User: What is the target, and where does the binder sit?

Reply: The target is the TrpR-like protein YerC/YecD from the Patescibacteria group. The site is a helical stretch near the C-terminus of its sequence, with aromatic, aliphatic and charged side chains. All structures and effects on binding described here come from computation, not experiment.

User: The target sequence is: MQVSKRELSIEFEQQIKEIFAQLIADLPNKDKAQQFLQDFLTETEYIALAKRLTIMLYLDKGRSYEDIKKEVKVSSATIASVQKAMEKAKPGFVLALQYMKAEEWASTWADKITGFFGK

The starting design, an 87-residue minibinder, is: DDEDEEELDEELKEAIKELYKVLKRIKEDDDEDDEEIEEELEEAEEELFIVMKRFFGVDDDEDEEELEVLEIKFIALIKKLKEAAKQ

The predicted pose of the binder on its target:
Amino acid sequence: MQVSKRELSIEFEQQIKEIFAQLIADLPNKDKAQQFLQDFLTETEYIALAKRLTIMLYLDKGRSYEDIKKEVKVSSATIASVQKAMEKAKPGFVLALQYMKAEEWASTWADKITGFFGK
Amino acid sequence: DDEDEEELDEELKEAIKELYKVLKRIKEDDDEDDEEIEEELEEAEEELFIVMKRFFGVDDDEDEEELEVLEIKFIALIKKLKEAAKQ
């Protein structure tokens, strides 16, 4: 794997970041997003990203470092790094938490209601 | 009786059930009554949103951030119900 040390132009850097964000926004559903991420990222990159999101969610729910370490299989240093980033209240983290919590809420209620109807 | 807080909101349950019923009918029905079914869908979606505003205590035009959170929940629920109705 090769990591470029050359600086990108400000304009080109903004362009490639925008292209990436636009693709994420355009993916139509969870299955297609998972397919893209699985093919695009290495195994190590994908699990690292997924773990960081999980740590963020568990910290927001008030889980202890001990519980997070056991379930997510990460170091206390990794958990502290995520917690420190969250303490800055960056809008992107707030938004992501809102979506993840909304997904959990929606799944719970959809399951309850559709379960009454059988299939 | 006093039940779990999740079990106490019968109005929300009914709004979700009515939307799901309309979604199921849309999947099963392919005749000229599509305009009436689409109106029923819009009405059910509007009613669900109104009920969600009540349930979560979101006041019109007073809390932009809470309204945004409500919209995210609304969209997520609609997606889940549509997926379930396809079965």

Trial 1 makes the substitutions I16M, V69Q, I72W and K73W. Binder Ile16 touches target Trp109 and Ile113, Val69 meets target Gln98, Ile72 target Tyr99, and Lys73 target Ala102 and Trp105. What happens?

Reply: The variant ranks far lower than the start, which remains the current lead. Binder Gln69 only grazes target Gln98, while the other new residues keep their predecessors' partners. Two adjacent tryptophans may be too bulky, but no single cause can be isolated.

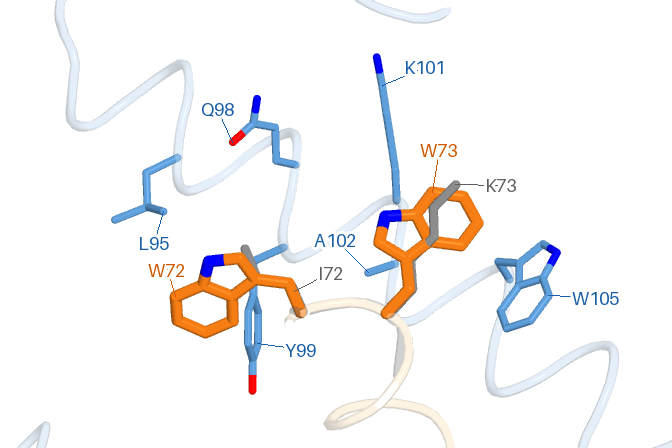
K73W and I72W near target Tyr99, Ala102 and Trp105, with old side chains gray, new ones orange and target residues blue. Only one of the repeated predictions is pictured each time, with dashes for its possible hydrogen bonds; the text follows the consensus of the predictions, so the two can differ.

User: Trial 2 tries F56Y, E68K, V69T and L77F. Binder Phe56 and Leu77 touch target Trp105, Leu77 also meets target Ala106, Val69 meets target Gln98, and Glu68 has no lasting partner.

Reply: This is expected to be a weaker binder. Binder Tyr56 hydrogen-bonds to target Trp105 and Phe77 reaches target Trp109 and Ile113, but Thr69 hardly meets target Gln98. Helix 1 also loses contacts, perhaps displaced by the larger ring.

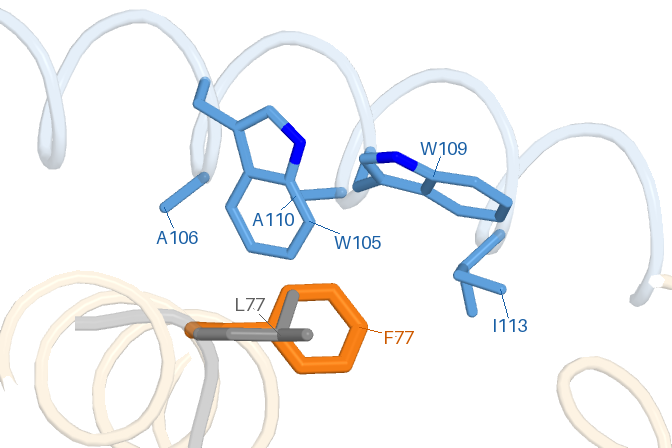
L77F beside target Trp105, Ala106, Trp109 and Ile113.

User: Trial 3 pairs K17H with K79R. Binder Lys17 lies against target Ile113 and Phe116, while Lys79 makes no stable contact.

Reply: The pair ranks higher and becomes the current lead. Binder His17 keeps only target Ile113, and Arg79 forms a salt bridge with target Glu103. That charge pairing plausibly helps, though neither substitution is tested alone.

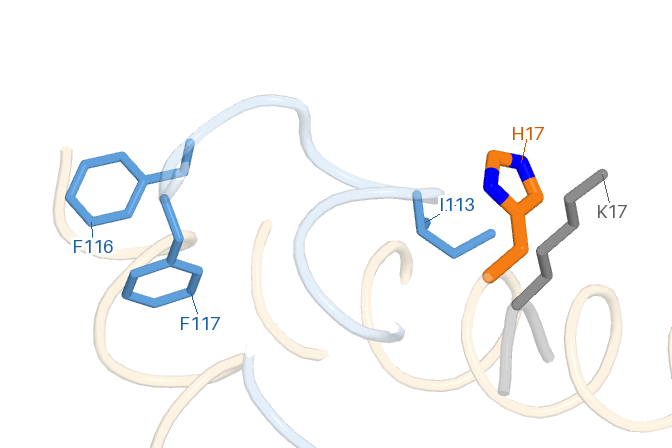
K17H near target Ile113, Phe116 and Phe117.

User: What about trial 4, I72Y and L81H? Binder Ile72 rests on target Tyr99, and Leu81 on target Ala110.

Reply: It is far inferior to the current lead by the score. No reliable bound arrangement emerges, so the new contacts are unknown. Both positions may prefer aliphatic side chains to rings with polar groups.

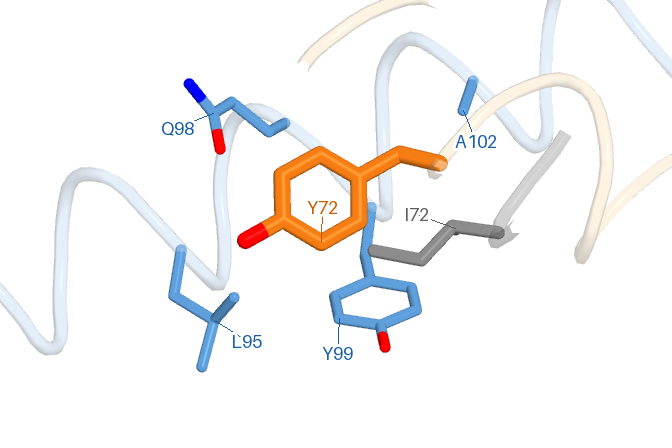
I72Y with target Leu95, Gln98, Tyr99 and Ala102.

User: Trial 5 combines R79Y, E83Q, A84S and Q87S. Binder Arg79 pairs with target Glu103, Glu83 touches target Phe117, Ala84 target Thr114 and Phe116, and Gln87 target Phe116.

Reply: The combination ranks lower. The salt bridge disappears, the new residues make faint contact at most, and the binder shifts, bringing helix 1 onto target Phe117. Helix 3 has probably lost some anchoring.

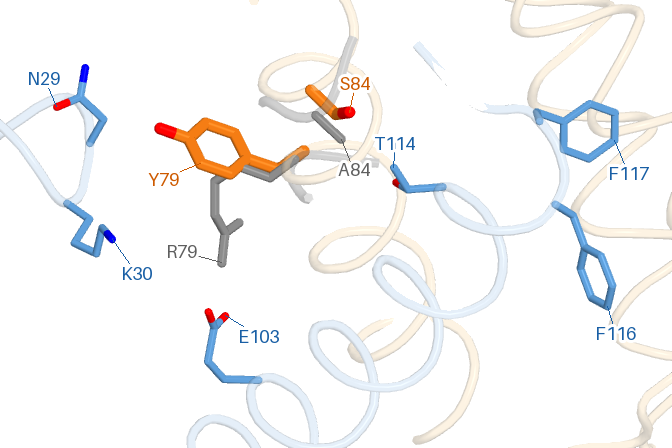
A84S and R79Y with target Asn29, Glu103, Thr114 and Phe116.

User: In trial 6, K13E comes with F55N. Both original residues touch target Trp109, and binder Lys13 also reaches target Ile113.

Reply: The ranking is about level, and the current lead stays. Binder Glu13 retains target Trp109, while Asn55 has no persistent contact. Neither original side chain seems essential here.

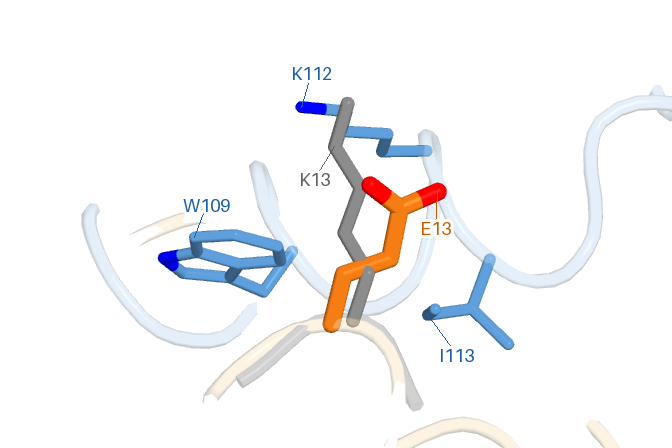
K13E beside target Trp109, Lys112 and Ile113.

User: Trial 7 introduces D9G and I72P, where binder Asp9 meets target Trp109 and Ile72 meets target Tyr99.

Reply: A weaker binder is expected. Binder Gly9 barely reaches target Trp109, though Pro72 still touches target Tyr99. Glycine and proline both tend to destabilize helices, which may account for the drop.

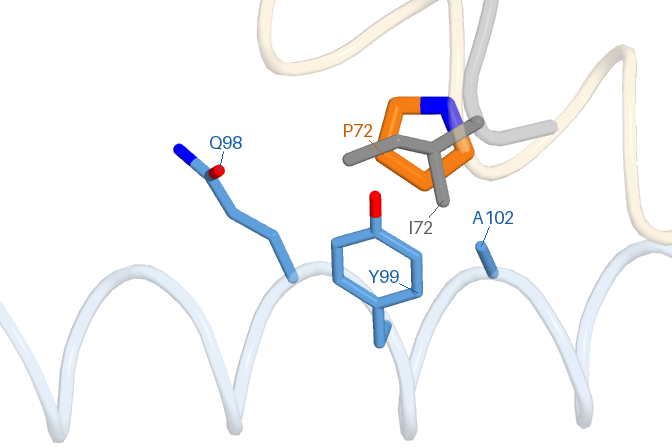
I72P near target Gln98, Tyr99 and Ala102.

User: Trial 8 is L12F with K80S. Binder Leu12 touches target Trp105 and Trp109. Lys80 forms a salt bridge with target Glu103, hydrogen-bonds to target Ser107, and lies against target Ala106 and Phe117.

Reply: By the score, this is inferior. Binder Phe12 keeps both tryptophans, but Ser80 retains only target Ala106. Serine is short and uncharged, so the lost polar interactions are a likely cause.

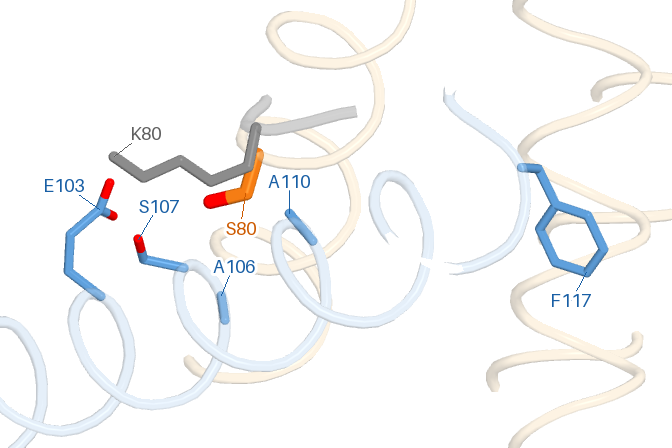
K80S with target Glu103, Ala106, Ser107 and Phe117.

User: Trial 9 makes L19V, E35P, E39A and E65A, at binder positions with no steady hold on the target. Does that matter?

Reply: Predicted binding is essentially unchanged, and the substitutions are not kept. The new residues also stay clear of the interface, which probably explains the tolerance.

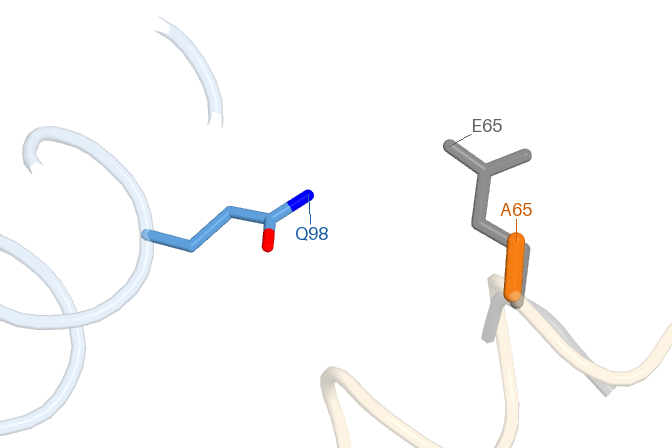
E65A with target Gln98.

User: Trial 10 brings E65D, I72V, A76N and A84E. Binder Glu65 lacks a partner, Ile72 touches target Tyr99, Ala76 grazes target Ala102, Glu103 and Ala106, and Ala84 meets target Thr114 and Phe116.

Reply: This one ranks much lower. Binder Val72 touches target Tyr99 and Ala102, Asn76 makes only glancing contacts, and Glu84 lands near target Asp111. Repulsion between those two acids may contribute.

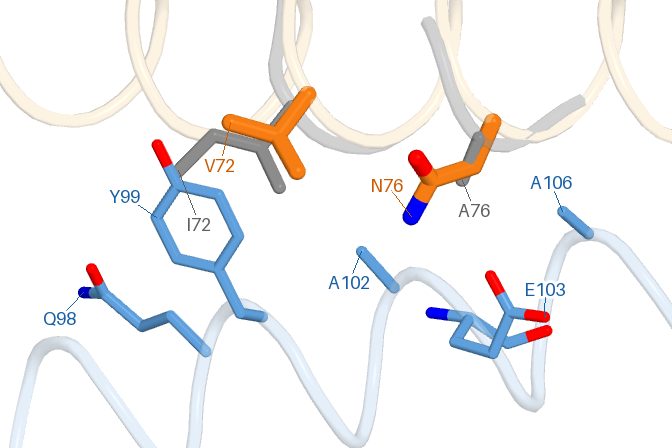
I72V and A76N near target Tyr99, Ala102, Glu103 and Ala106.

User: Trial 11 tests K73F, L77A, R79L and E83D. Binder Lys73 touches target Ala102 and Trp105, and Leu77 target Trp105, Ala106 and Ala110. Arg79 pairs with target Glu103, and Glu83 meets target Phe117.

Reply: The result is expected to be a weaker binder. Binder Phe73 adds target Lys101, but Ala77 scarcely reaches the surface, and Leu79 and Asp83 lose their partners. Giving up central packing and a salt bridge probably outweighs anything the ring offers.

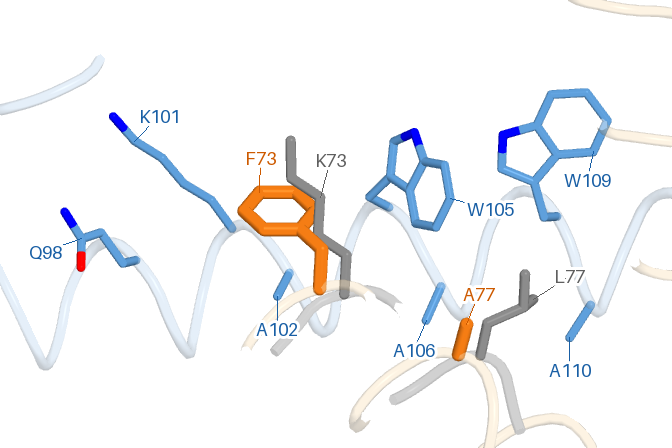
K73F and L77A with target Lys101, Ala102, Trp105 and Ala106.

User: Trial 12 applies K13Q, I16G, K73Y and K80R. Binder Lys13 and Ile16 both touch target Trp109 and Ile113. Lys73 meets target Ala102 and Trp105, and Lys80 engages target Glu103, Ala106, Ser107 and Phe117.

Reply: It is superior by the score, so all four enter the current lead. Binder Tyr73 adds target Lys101, and Arg80 keeps the salt bridge while reaching target Ala110. Gln13 touches target Trp109 and Phe116, and Gly16 makes little contact. Binder Phe55, Ala76 and Leu77 gain packing too, so the helices may fit more closely, though the credit cannot be divided.

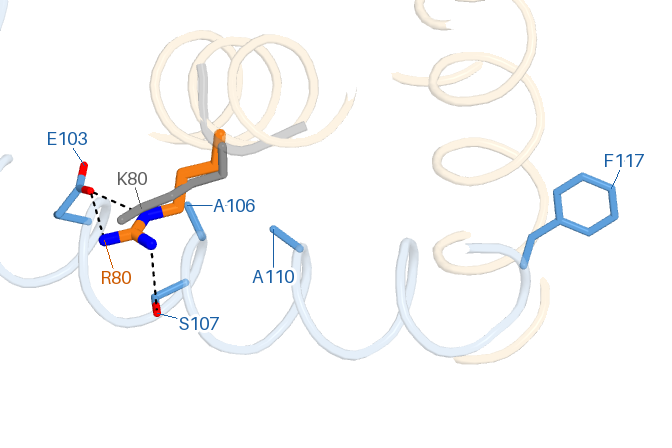
K80R beside target Glu103, Ala106, Ser107 and Ala110.

User: Trial 13 uses Y20R, I72V, A76V and L81N. Binder Tyr20 touches target Thr114, Ile72 target Gln98 and Tyr99, Ala76 target Ala102, and Leu81 target Ala110 and Ile113.

Reply: It ranks far below the current lead. Binder Arg20 moves to target Ile113, Val72 keeps its partners and Val76 gains some. However, Asn81 loses contact, and Leu77 leaves target Ala110 and Ile113. As with histidine earlier, a polar residue at 81 probably suits this nonpolar patch poorly.

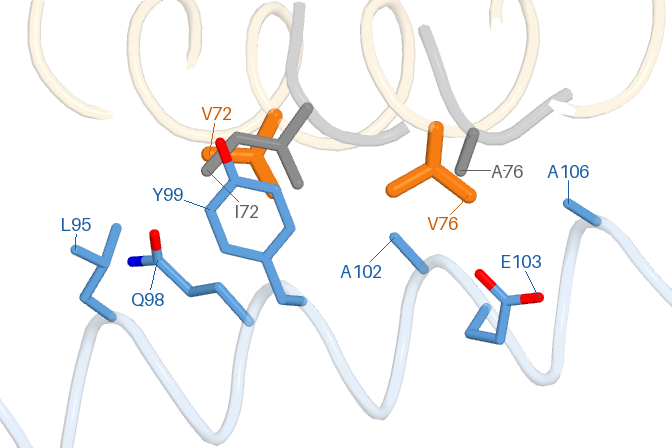
I72V and A76V near target Gln98, Tyr99, Ala102 and Glu103.

User: Trial 14 has D9E, L12R, V69A and R80M. Binder Asp9 and Leu12 touch target Trp109, Leu12 also target Trp105, and Val69 target Gln98. Arg80 pairs with target Glu103 and meets target Ala106, Ser107 and Ala110.

Reply: The prediction is for a much weaker binder. Binder Glu9 and Arg12 lose the tryptophans, Ala69 only brushes target Gln98, and Met80 touches target Glu103 without a salt bridge. Lost packing and lost charge pairing probably both count.

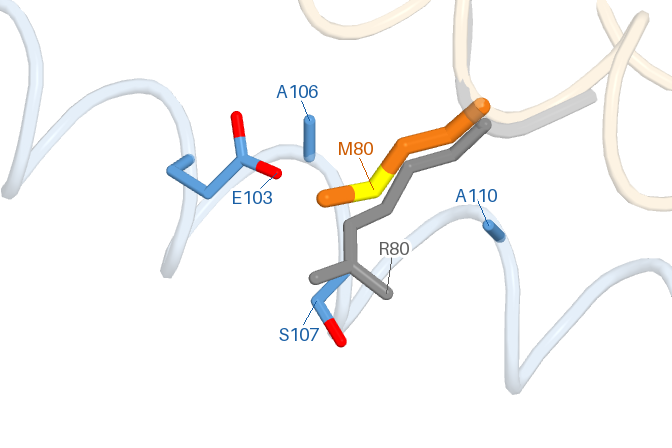
R80M with target Glu103, Ala106, Ser107 and Ala110.

User: In trial 15, H17M accompanies E47R. Binder His17 now hydrogen-bonds to the backbone of target Ile113 and touches target Phe117, while Glu47 has no regular partner.

Reply: The two designs rank about equally, so the current lead stands. Binder Met17 lies against target Ile113, Phe116 and Phe117, perhaps offsetting the lost hydrogen bond. Arg47 stays off the interface.

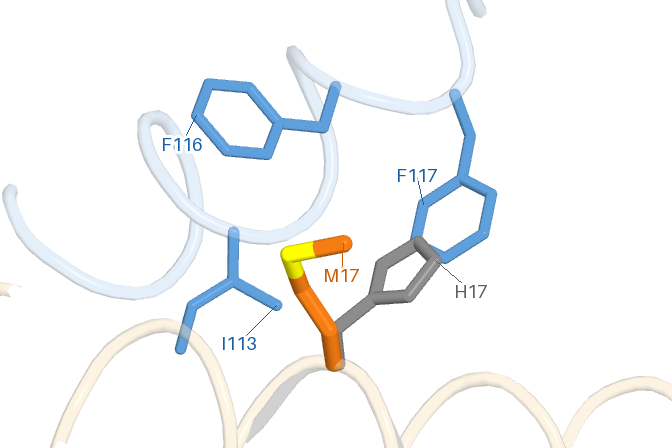
H17M beside target Ile113, Phe116 and Phe117.

User: Trial 16 makes E42Q and V69L. Binder Glu42 has no stable contact, and Val69 rests on target Gln98.

Reply: The score shows no real difference, and neither is carried forward. Binder Gln42 remains unengaged, while Leu69 preserves the packing on target Gln98, apparently serving as well as valine.

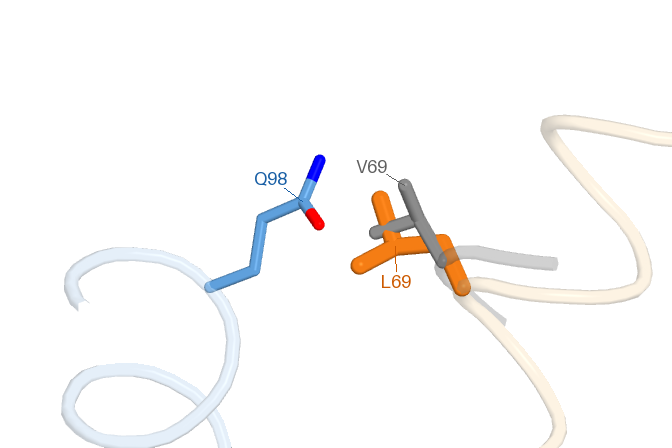
V69L next to target Gln98.

User: Which design is best overall?

Reply: The design from trial 12, carrying K13Q, I16G, K17H, K73Y, K79R and K80R. It ranks higher than the start, and its interface is predicted with confidence.

Its sequence is: DDEDEEELDEELQEAGHELYKVLKRIKEDDDEDDEEIEEELEEAEEELFIVMKRFFGVDDDEDEEELEVLEIYFIALIRRLKEAAKQ

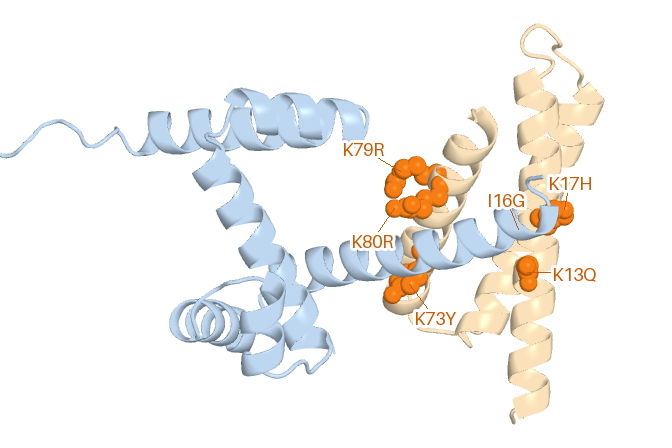
The final complex, with the target pale blue, the binder pale orange and side chains that differ from the start as orange spheres.

User: What does this target want from a binder?

Reply: The predictions favor nonpolar packing along the site, with positive charge facing target Glu103. Binder helix 3 carries much of this: valine or leucine at 69, isoleucine at 72, tyrosine at 73, leucines at 77 and 81, and arginines at 79 and 80. Binder Leu12, Met52, Phe55 and Phe56 help cover target Trp105 and Trp109, while histidine or methionine at 17 meets target Ile113 and Phe117.

The predictions disfavor replacing Ile72, shrinking Leu77, making 81 polar, removing the charge at 79 or 80, and placing an acid near target Asp111. Each comes from grouped substitutions, so these preferences remain inferences.